The target is the Fe-S cluster assembly protein HesB from Streptosporangiaceae, possibly a single domain of it.

Target sequence: MLTLTDNAVEAIRDLMVGEDVPADAGLRISPKPDEAGTLEVALASTPQAGDQVVEKEDVRVFVAEEAVPILDDKSLDAQPGTPGHPTFRLDRVT

Starting antibody Fv, with VH and VL each numbered sequentially: VH: EVTLKESGPALVKPTQTLTLTCTFSGFSLDDDGFSAGWIRQPPGKALEWLANIYSVGLISYNPSLKNRLTISKDTSKNQVVLTMTNMDPVDTATYYCARIRRKAFDVWGQGTMVTVSS VL: DIQMTQSPSSLSASVGDRVTITCLASEDINNYLAWYQQKPGKAPKLLIYAADNLESGVPSRFSGSGSGTDYTLTISSLQPEDFATYYCQQSYKSLTTFGGGTKVEIK

Predicted starting complex, target first:
């Protein structure tokens, strides 16, 4: 199962800042439709059918069914970028 | 003063697509934190939530209607638009748009009655 | 999704009465609960947001209370203009849900 670093949790929390955002919203990771072997991230209000839900603290990550095998041995990390634009990356869990 | 007004057809035939428009006055859809939703009420019945569109670009739909609903914003016209496909007589209701602030519907339109009939 | 159970479904009361309406959520909604008033032929009007915050312009005889799964709307002294239907609504999760309504009628 995908794991989240503390940096990733903070980055996701920062993207989710807004007084109206529902508590069950999160970050969705799915295959990029025009680029084989590439994943994309987007905000989502609810998981889609078949999504794996990964929770840590107050944040949620929805993993598209097709991406679950790819991410099973990975850790989602984040780096500070420009303010409000964190960069996410995947590391192999070691 | 913020006001909302629904517009669209009063009569729709079964199987047709309904398009409803919510027009905002006294407030710009470009403002941060602005979110809106659609709610309907069949005659004599309780309120039923349809869809929300949030300021951060998130959208949520009533899952029993998800395949039939599309919500969008047109910020150049200060409008939120709801499209509902494959209308049926059971969809006869008053349709409201409402602004979301502090996780509540704080300003409502007057509502528009939509009758679905042959 | 979170089910909202409102009670009673209707009640009869006299002007000056203290009226209470309850709303039970099927799970903890962390005080993200709103109360609305609706008069016949009119749109709903927000009364209370975040369980106990009075919306601007709403008379002080209206108050909200509760936490977790149990919430209450109170009208301390019912007025003629308060005869209406009242709805609760949770906004904790993205699948927004309303209670079934409570009709307050003249006795």
């Amino acid at each position: 199962m995908l794991t989240l670093t503390d940096n990733a949790v903070e980055a996701i929390r920062d993207l989710m800042v807004g007084e109206d955002v529902p508590a069950d919203a999160g970050l969705r990771i799915s295959p990029k439709p025009d680029e084989a072997g590439t994943l994309e991230v987007a905000l989502a209000s609810t998981p889609q059918a078949g999504d794996q839900v990964v929770e840590k603290e107050d944040v949620r990550v929805f993993v598209a069914e097709e991406a679950v095998p790819i991410l099973d041995d990975k850790s989602l990390d984040a780096q500070p970028g420009t303010p409000g634009h964190p960069t996410f990356r995947l590391d192999r869990v070691t | 003063e913020v006001t909302l007004k629904e517009s669209g057809p009063a009569l729709v035939k079964p199987t047709q697509t309904l398009t409803l428009t919510c027009t905002f006055s006294g407030f710009s859809l470009d403002d941060d934190g602005f979110s809106a939703g659609w709610i309907r009420q069949p005659p004599g019945k309780a309120l039923e939530w349809l869809a929300n569109i949030y300021s951060v670009g998130l959208i949520s739909y009533n899952p029993s209607l998800k395949n039939r609903l599309t919500i969008s914003k047109d910020t150049s016209k200060n409008q939120v638009v709801l499209t509902m496909t494959n209308m049926d007589p059971v969809d006869t209701a008053t349709y409201y748009c409402a602004r979301i602030r502090r996780k509540a519907f704080d300003v409502w339109g007057q509502g528009t009655m939509v009758t679905v009939s042959s | 999704d979170i089910q909202m159970t409102q009670s009673p479904s209707s009640l009869s009361a006299s002007v000056g009465d203290r009226v209470t309406i309850t709303c039970l959520a099927s799970e903890d909604i962390n005080n993200y609960l709103a109360w609305y008033q609706q008069k016949p032929g009119k749109a709903p009007k927000l009364l209370i947001y975040a369980a106990d915050n009075l919306e601007s312009g709403v008379p002080s005889r209206f108050s909200g209370s509760g936490s977790g799964t149990d919430y209450t709307l109170t009208i301390s002294s019912l007025q003629p203009e308060d005869f209406a239907t009242y709805y609760c609504q949770q906004s904790y999760k993205s699948l927004t849900t309303f209670g079934g309504g409570t009709k307050v009628e003249i006795k």

All structures and effects on binding were computed rather than measured, and they may be mistaken.

## Variant 1

VH Ile59→Glu, VH Ser60→Leu and VL Thr96→Tyr together were predicted to impair binding relative to the starting design. The backbone of VH Ile59 had hydrogen-bonded to target Ser45, which VH Ser60 only grazed, while VL Thr96 had no consistent contact. The variant could not be placed reliably on the target, and no single change could be blamed.

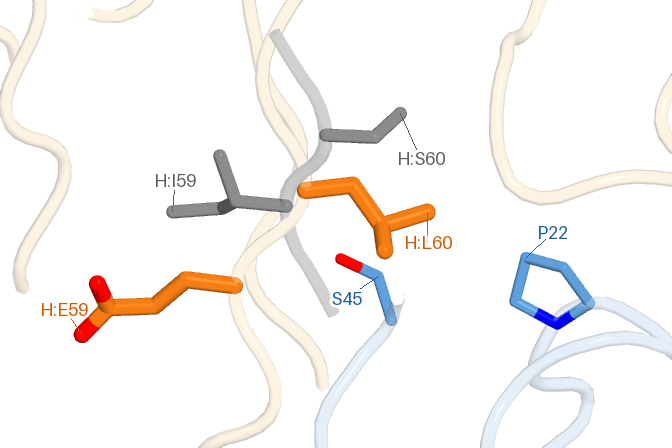
VH Ser60→Leu and Ile59→Glu near target Pro22 and Ser45, with old side chains in gray, new ones in orange and target residues in blue. The close-ups each come from a single predicted structure, whose polar contacts are dashed; the text counts only contacts that most of the models share.

## Variant 2

With VH Lys103→Asn, predicted affinity decreased. This CDR-H3 lysine had rested against target Glu19 and Asp20 and hydrogen-bonded to the backbone of target Val21. No dependable complex emerged with asparagine, which probably lacked the reach and positive charge that suit this acidic patch.

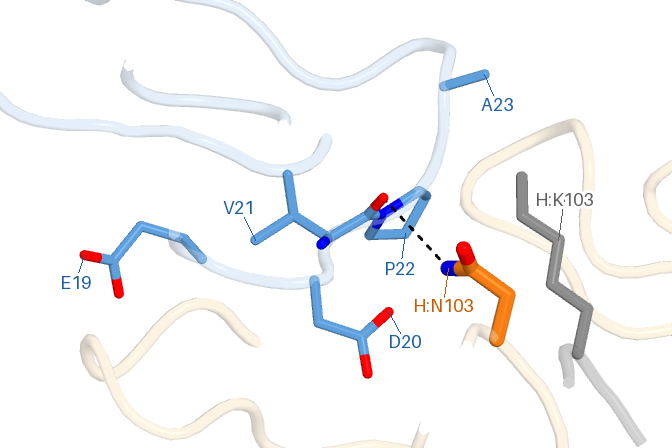
VH Lys103→Asn beside target Glu19, Asp20 and Val21.

## Variant 3

Combining VH Arg102→Tyr with VL Lys93→Arg was expected to reduce affinity. VH Arg102 had made a backbone hydrogen bond to target Asp20, and VL Lys93 had lain against target Asp24. Removing a positive charge near Asp20 may have mattered, but the new binding geometry was uncertain and neither change was tested alone.

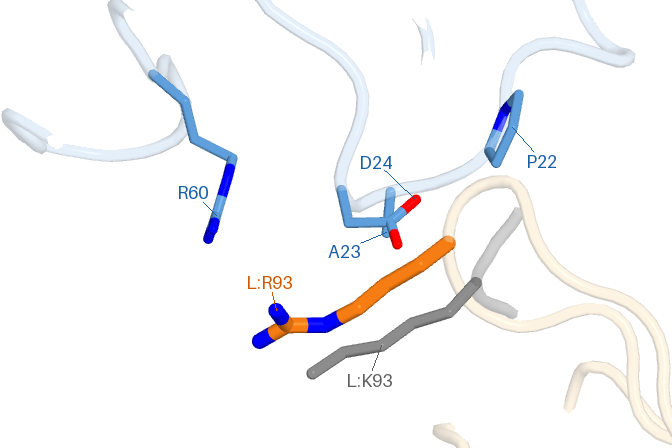
VL Lys93→Arg near target Pro22, Ala23 and Asp24, with the designs superimposed.

## Variant 4

VH Tyr54→Arg reduced predicted binding. The tyrosine, in CDR-H2, had packed against target Asp20 and Pro22, and the arginine variant had no well-defined placement. Aromatic rings sit well against proline, so a positive charge may have been a poor trade even beside an acidic residue.

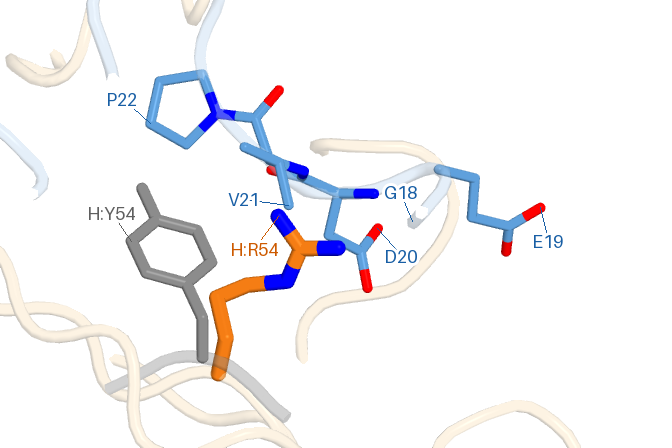
VH Tyr54→Arg along target Gly18 to Pro22, with the designs superimposed.

## Variant 5

VL Ser94→Ile was predicted to impair binding. This CDR-L3 serine had fitted against target Pro22 and Ser45, hydrogen-bonding to target Asp24 and the Ser45 backbone. Isoleucine is bulkier and has no hydroxyl, which may explain why no convincing complex was found.

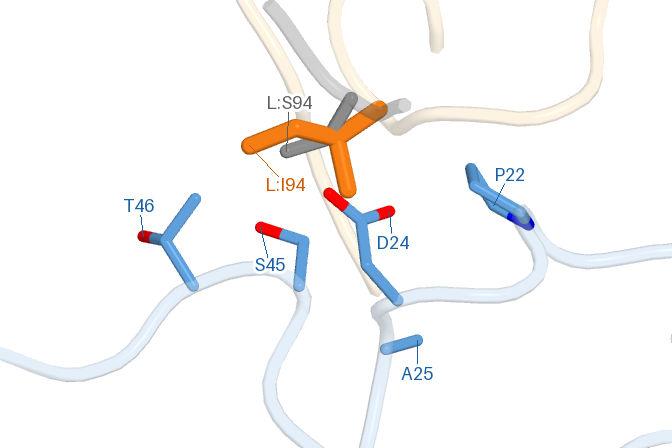
VL Ser94→Ile among target Pro22, Asp24 and Ser45.

## Variant 6

With VH Asp32→Tyr and VH Ile100→Asn, predicted affinity increased, and both were carried forward in the best design so far. In CDR-H1, VH Tyr32 brushed target Glu19, where the aspartate had made no lasting contact. In CDR-H3, VH Asn100 only grazed target Asp20, against which the isoleucine had packed.

Elsewhere, VH Tyr54 gained contact with target Val21, and VH Val56 with target Glu19 and Leu43. VH Ile59 lost its hydrogen bond to target Ser45, and VH Lys103 its packing against target Glu19 and Asp20. Removing a negative charge near this acidic stretch may have helped, though the two changes could not be separated.

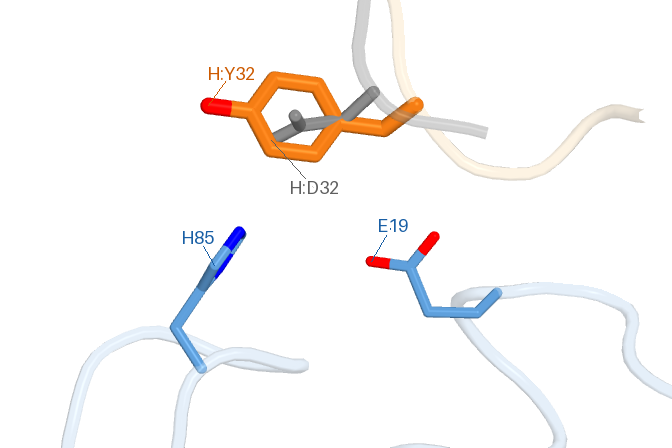
VH Asp32→Tyr near target Glu19 and His85, with the designs superimposed.

## Variant 7

VH Tyr54→Phe, VH Arg102→Met and VL Lys93→Tyr were expected to reduce affinity greatly compared with the best design so far. VH Tyr54 had covered target Asp20, Val21 and Pro22, the VH Arg102 backbone had bonded to target Asp20, and VL Lys93 had met target Asp24. The new contacts could not be established. Losing positive charges beside the aspartates was one plausible cause, and losing the VH Tyr54 hydroxyl another.

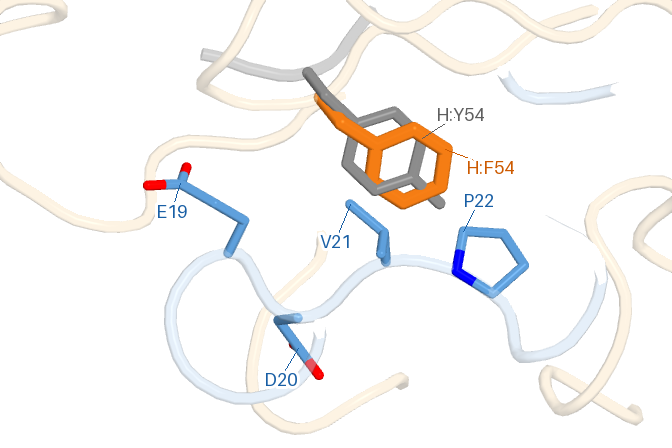
VH Tyr54→Phe beside target Glu19 to Pro22.

## Variant 8

Predicted binding was reduced by VH Leu29→Val. Neither side chain at this CDR-H1 position touched the target consistently, yet VH Tyr32 gained contact with target Gly84 and VH Tyr54 lost its packing against target Asp20. The effect was presumably indirect, perhaps because the shorter valine supported the loop differently.

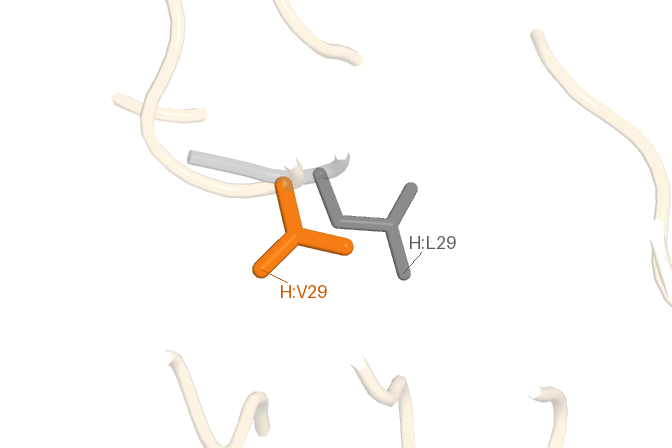
VH Leu29→Val, with no target residue near enough to be drawn.

## Variant 9

When VH Phe34→Leu, VH Leu58→Val and VL Ser94→Pro were combined, predicted affinity decreased sharply. VH Phe34 had skimmed target Glu19, and VH Leu58 had lain along target Leu43, Ala44 and Ser45. VL Ser94 had touched target Pro22 and bonded to target Asp24 through both backbone and side chain. The variant had no trustworthy placement. Proline, lacking both a backbone NH and a hydroxyl, was a reasonable suspect, but so was the shorter reach of valine.

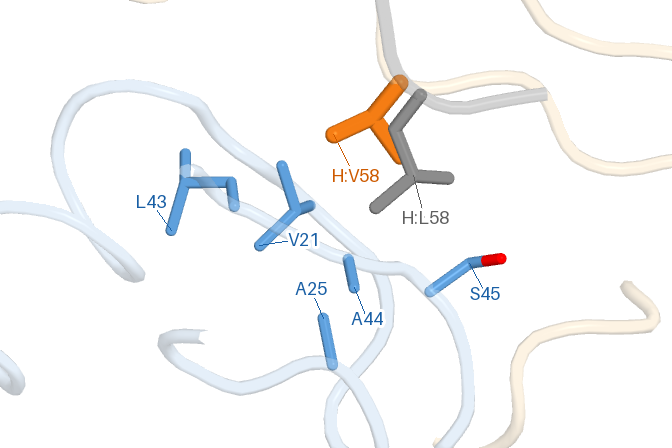
VH Leu58→Val near target Val21, Leu43, Ala44 and Ser45.

## Variant 10

VH Ser60→Ile was predicted to improve binding and became part of the best design so far. The serine had made no persistent contact, whereas isoleucine reached from CDR-H2 to target Pro22 and Ser45. The VH Gly33 backbone also gained a hydrogen bond to target Glu19, while VH Leu58 lost contact with target Leu43. Added nonpolar surface against the proline ring probably helped. Leucine here had been part of variant 1, where its different shape or the accompanying changes may have prevented a benefit.

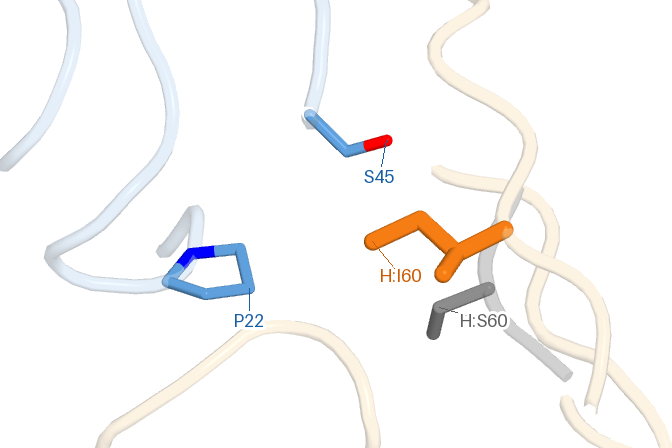
VH Ser60→Ile beside target Pro22 and Ser45.

## Variant 11

VH Tyr54→Leu, VL Lys93→Pro and VL Ser94→Val greatly reduced predicted binding. VH Tyr54 had spanned target Asp20 to Pro22, and both VL residues had engaged target Asp24. No reliable complex was obtained, possibly because an aromatic ring, a positive charge and the serine hydroxyl all disappeared from around the same target loop.

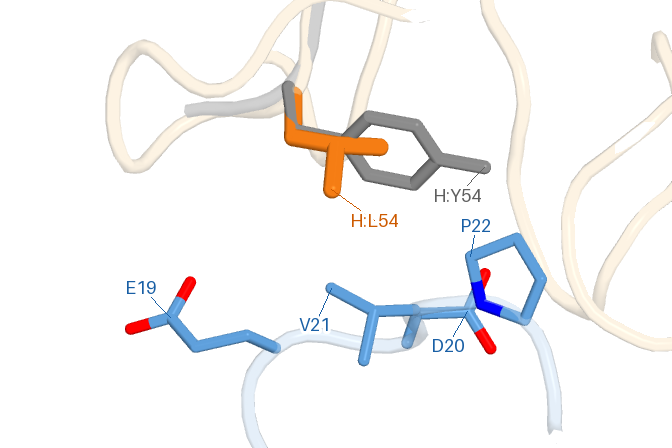
VH Tyr54→Leu near target Glu19 to Pro22, with the designs superimposed.

## Variant 12

Together, VH Leu58→Gln, VL Tyr92→Phe and VL Lys93→Arg were predicted to impair binding severely. VH Leu58 had contacted target Val21, Ala44 and Ser45. VL Tyr92 had rested on target Ala23, their backbones hydrogen-bonded, and VL Lys93 on target Asp24. Polar glutamine may have suited the largely nonpolar patch poorly, but the new arrangement was unresolved and the VL changes could also have contributed.

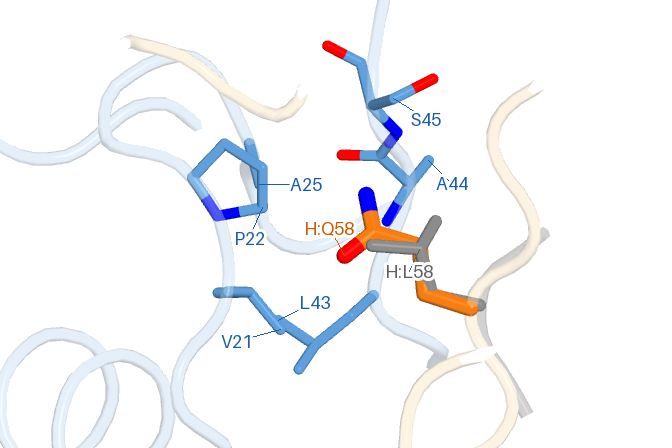
VH Leu58→Gln near target Val21, Leu43, Ala44 and Ser45, with the designs superimposed.

## Variant 13

With VH Val56→Leu, predicted binding was essentially unchanged, and the change was not kept. Leucine preserved this CDR-H2 position's packing against target Glu19 and Leu43, reached target Gly84 and added a backbone hydrogen bond to Glu19. VH Tyr32 settled against target Gly18, Glu19 and Pro83, but VH Tyr54 lost contact with target Pro22. That loss may have offset the gains, since added contacts need not raise predicted affinity.

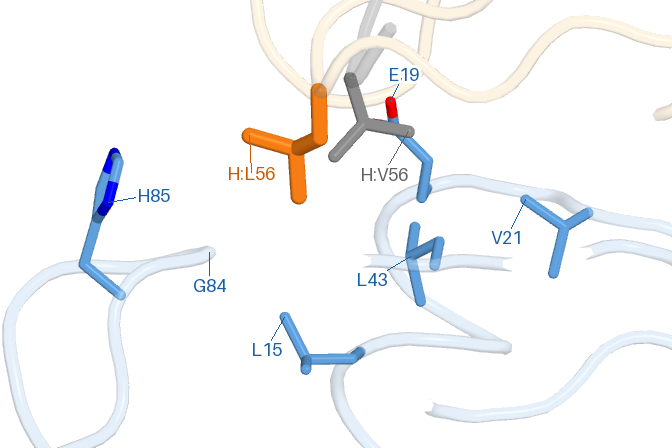
VH Val56→Leu among target Glu19, Leu43 and Gly84.

## Variant 14

VH Asn100→Ile with VL Thr96→Trp was expected to reduce affinity substantially. VH Asn100 had only brushed target Asp20 and VL Thr96 had no regular partner, so the old contacts explained little, and the new ones were undetermined. Since isoleucine had been accommodated in the starting design, crowding by the large tryptophan was a possibility, though it was not tested alone.

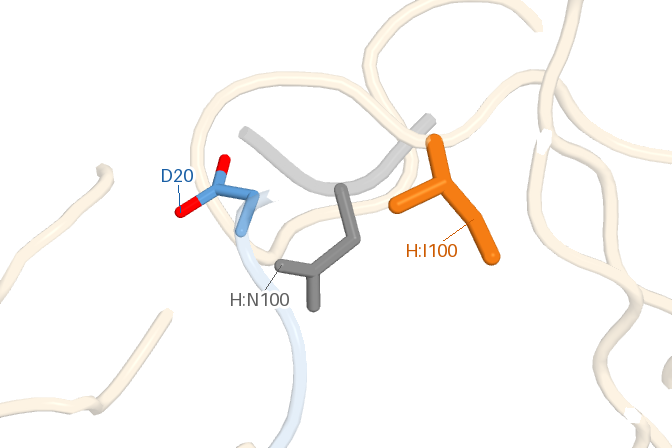
VH Asn100→Ile beside target Asp20.

## Variant 15

Predicted affinity decreased steeply with VH Ile59→Gln, VL Tyr92→Phe and VL Lys93→Arg. VH Ile59 had lightly touched target Ser45, while the VL pair had engaged target Ala23 and Asp24. As in variant 12, which shared both VL changes, no clear binding mode emerged. The repetition cast suspicion on this seemingly conservative pair without isolating it.

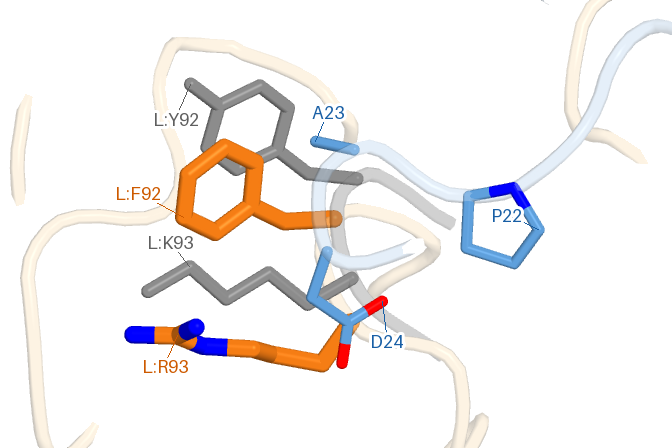
VL Tyr92→Phe and Lys93→Arg beside target Pro22, Ala23 and Asp24.

## Variant 16

VH Ile60→Ser and VL Asn30→Asp were predicted to impair binding. Serine gave up the packing against target Pro22 and Ser45, the VH Gly33 bond to target Glu19 disappeared, and VH Leu58 regained target Leu43. VL position 30 had no stable contact in either form. This mirror image of variant 10 supported the value of VH Ile60, although the added negative charge may also have played a part.

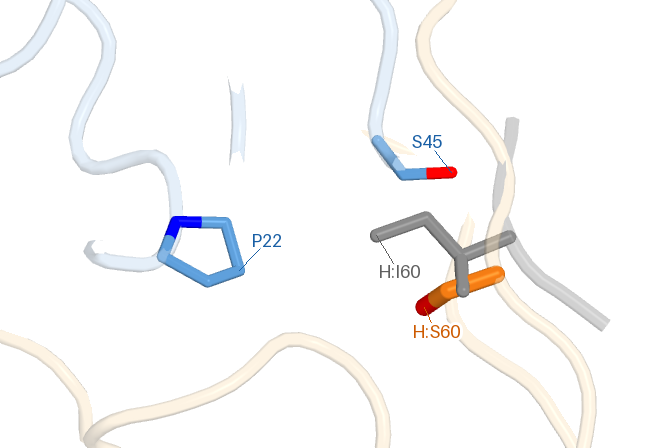
VH Ile60→Ser beside target Pro22 and Ser45.

## Variant 17

VH Asp31→Thr, VH Phe34→His and VH Val56→Leu were expected to enhance affinity, and all three were kept. VH position 31 had no steady contact before or after, and VH His34 lost the phenylalanine's faint touch on target Glu19. VH Leu56 again added target Gly84 and a backbone bond to Glu19, VH Tyr32 gained target Gly18, Glu19 and Pro83, and VH Tyr54 lost target Pro22.

The same rearrangement had brought no benefit in variant 13, so the contacts did not explain the gain. One or both CDR-H1 changes presumably mattered, perhaps because removing VH Asp31 eased repulsion from the acidic target surface.

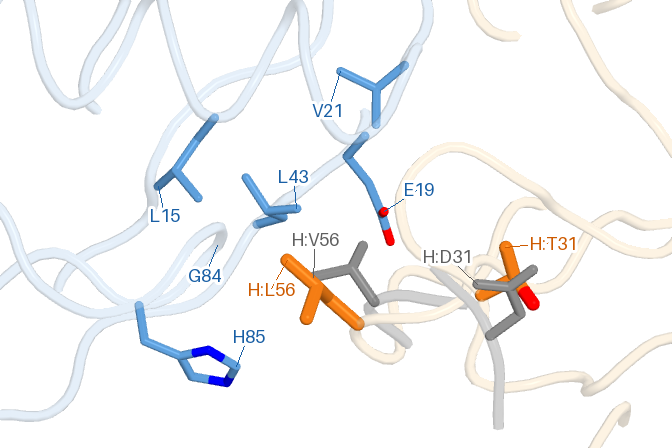
VH Val56→Leu and Asp31→Thr, shown with target Glu19, Leu43 and Gly84.

## The final design

Variant 17 was the best design overall: VH: EVTLKESGPALVKPTQTLTLTCTFSGFSLDTYGHSAGWIRQPPGKALEWLANIYSLGLIIYNPSLKNRLTISKDTSKNQVVLTMTNMDPVDTATYYCARNRRKAFDVWGQGTMVTVSS VL: DIQMTQSPSSLSASVGDRVTITCLASEDINNYLAWYQQKPGKAPKLLIYAADNLESGVPSRFSGSGSGTDYTLTISSLQPEDFATYYCQQSYKSLTTFGGGTKVEIK

It carried Asp31→Thr, Asp32→Tyr, Phe34→His, Val56→Leu, Ser60→Ile and Ile100→Asn, all in VH. Predicted binding was greatly improved over the start, and the interface was modelled with moderate confidence.

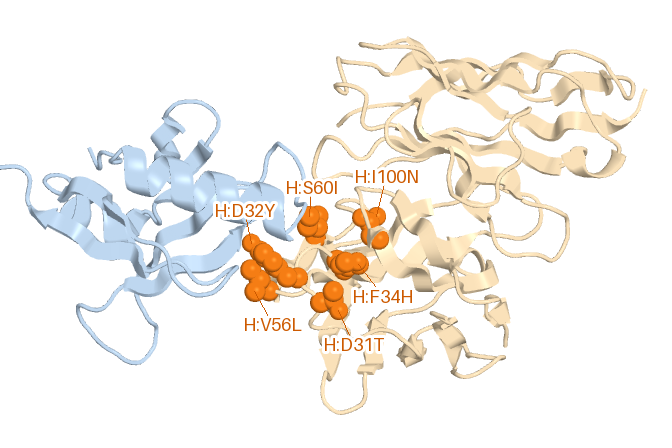
The final complex, with the target in pale blue, the binder in pale orange and side chains that differ from the start as orange spheres.

## What the predictions favored

The predictions favored a binder that surrounded target Gly18 to Asp24 and gave its acidic residues polar or positive partners. VH Ser55 and the backbones of VH Gly33 and Leu56 hydrogen-bonded to target Glu19. Target Asp20 took a salt bridge from the long, positive VH Lys103 and a backbone bond from VH Arg102. VL Tyr92 and Lys93 lined target Ala23 and Asp24, and the small VL Ser94 offered Asp24 a hydroxyl.

Around these bonds, the favored side chains were aromatic or aliphatic. VH Tyr32 lay against target Gly18, Glu19, Pro83 and Gly84, and VH Tyr54 against target Glu19 and Val21. VH Leu56, Leu58 and Ile60 between them covered target Val21, Pro22 and Leu43 to Ser45. Only VH Ser60→Ile improved predicted binding when tested alone, while the other two gains each included removing a CDR-H1 aspartate.

The predictions argued most directly against VH Lys103→Asn, VH Tyr54→Arg, VL Ser94→Ile and, away from the contact surface, VH Leu29→Val. Replacements of VH Leu58 or Arg102 were disfavored too, though tested only in combinations. Every variant that altered CDR-L3 had lower predicted affinity, which favored leaving that loop intact.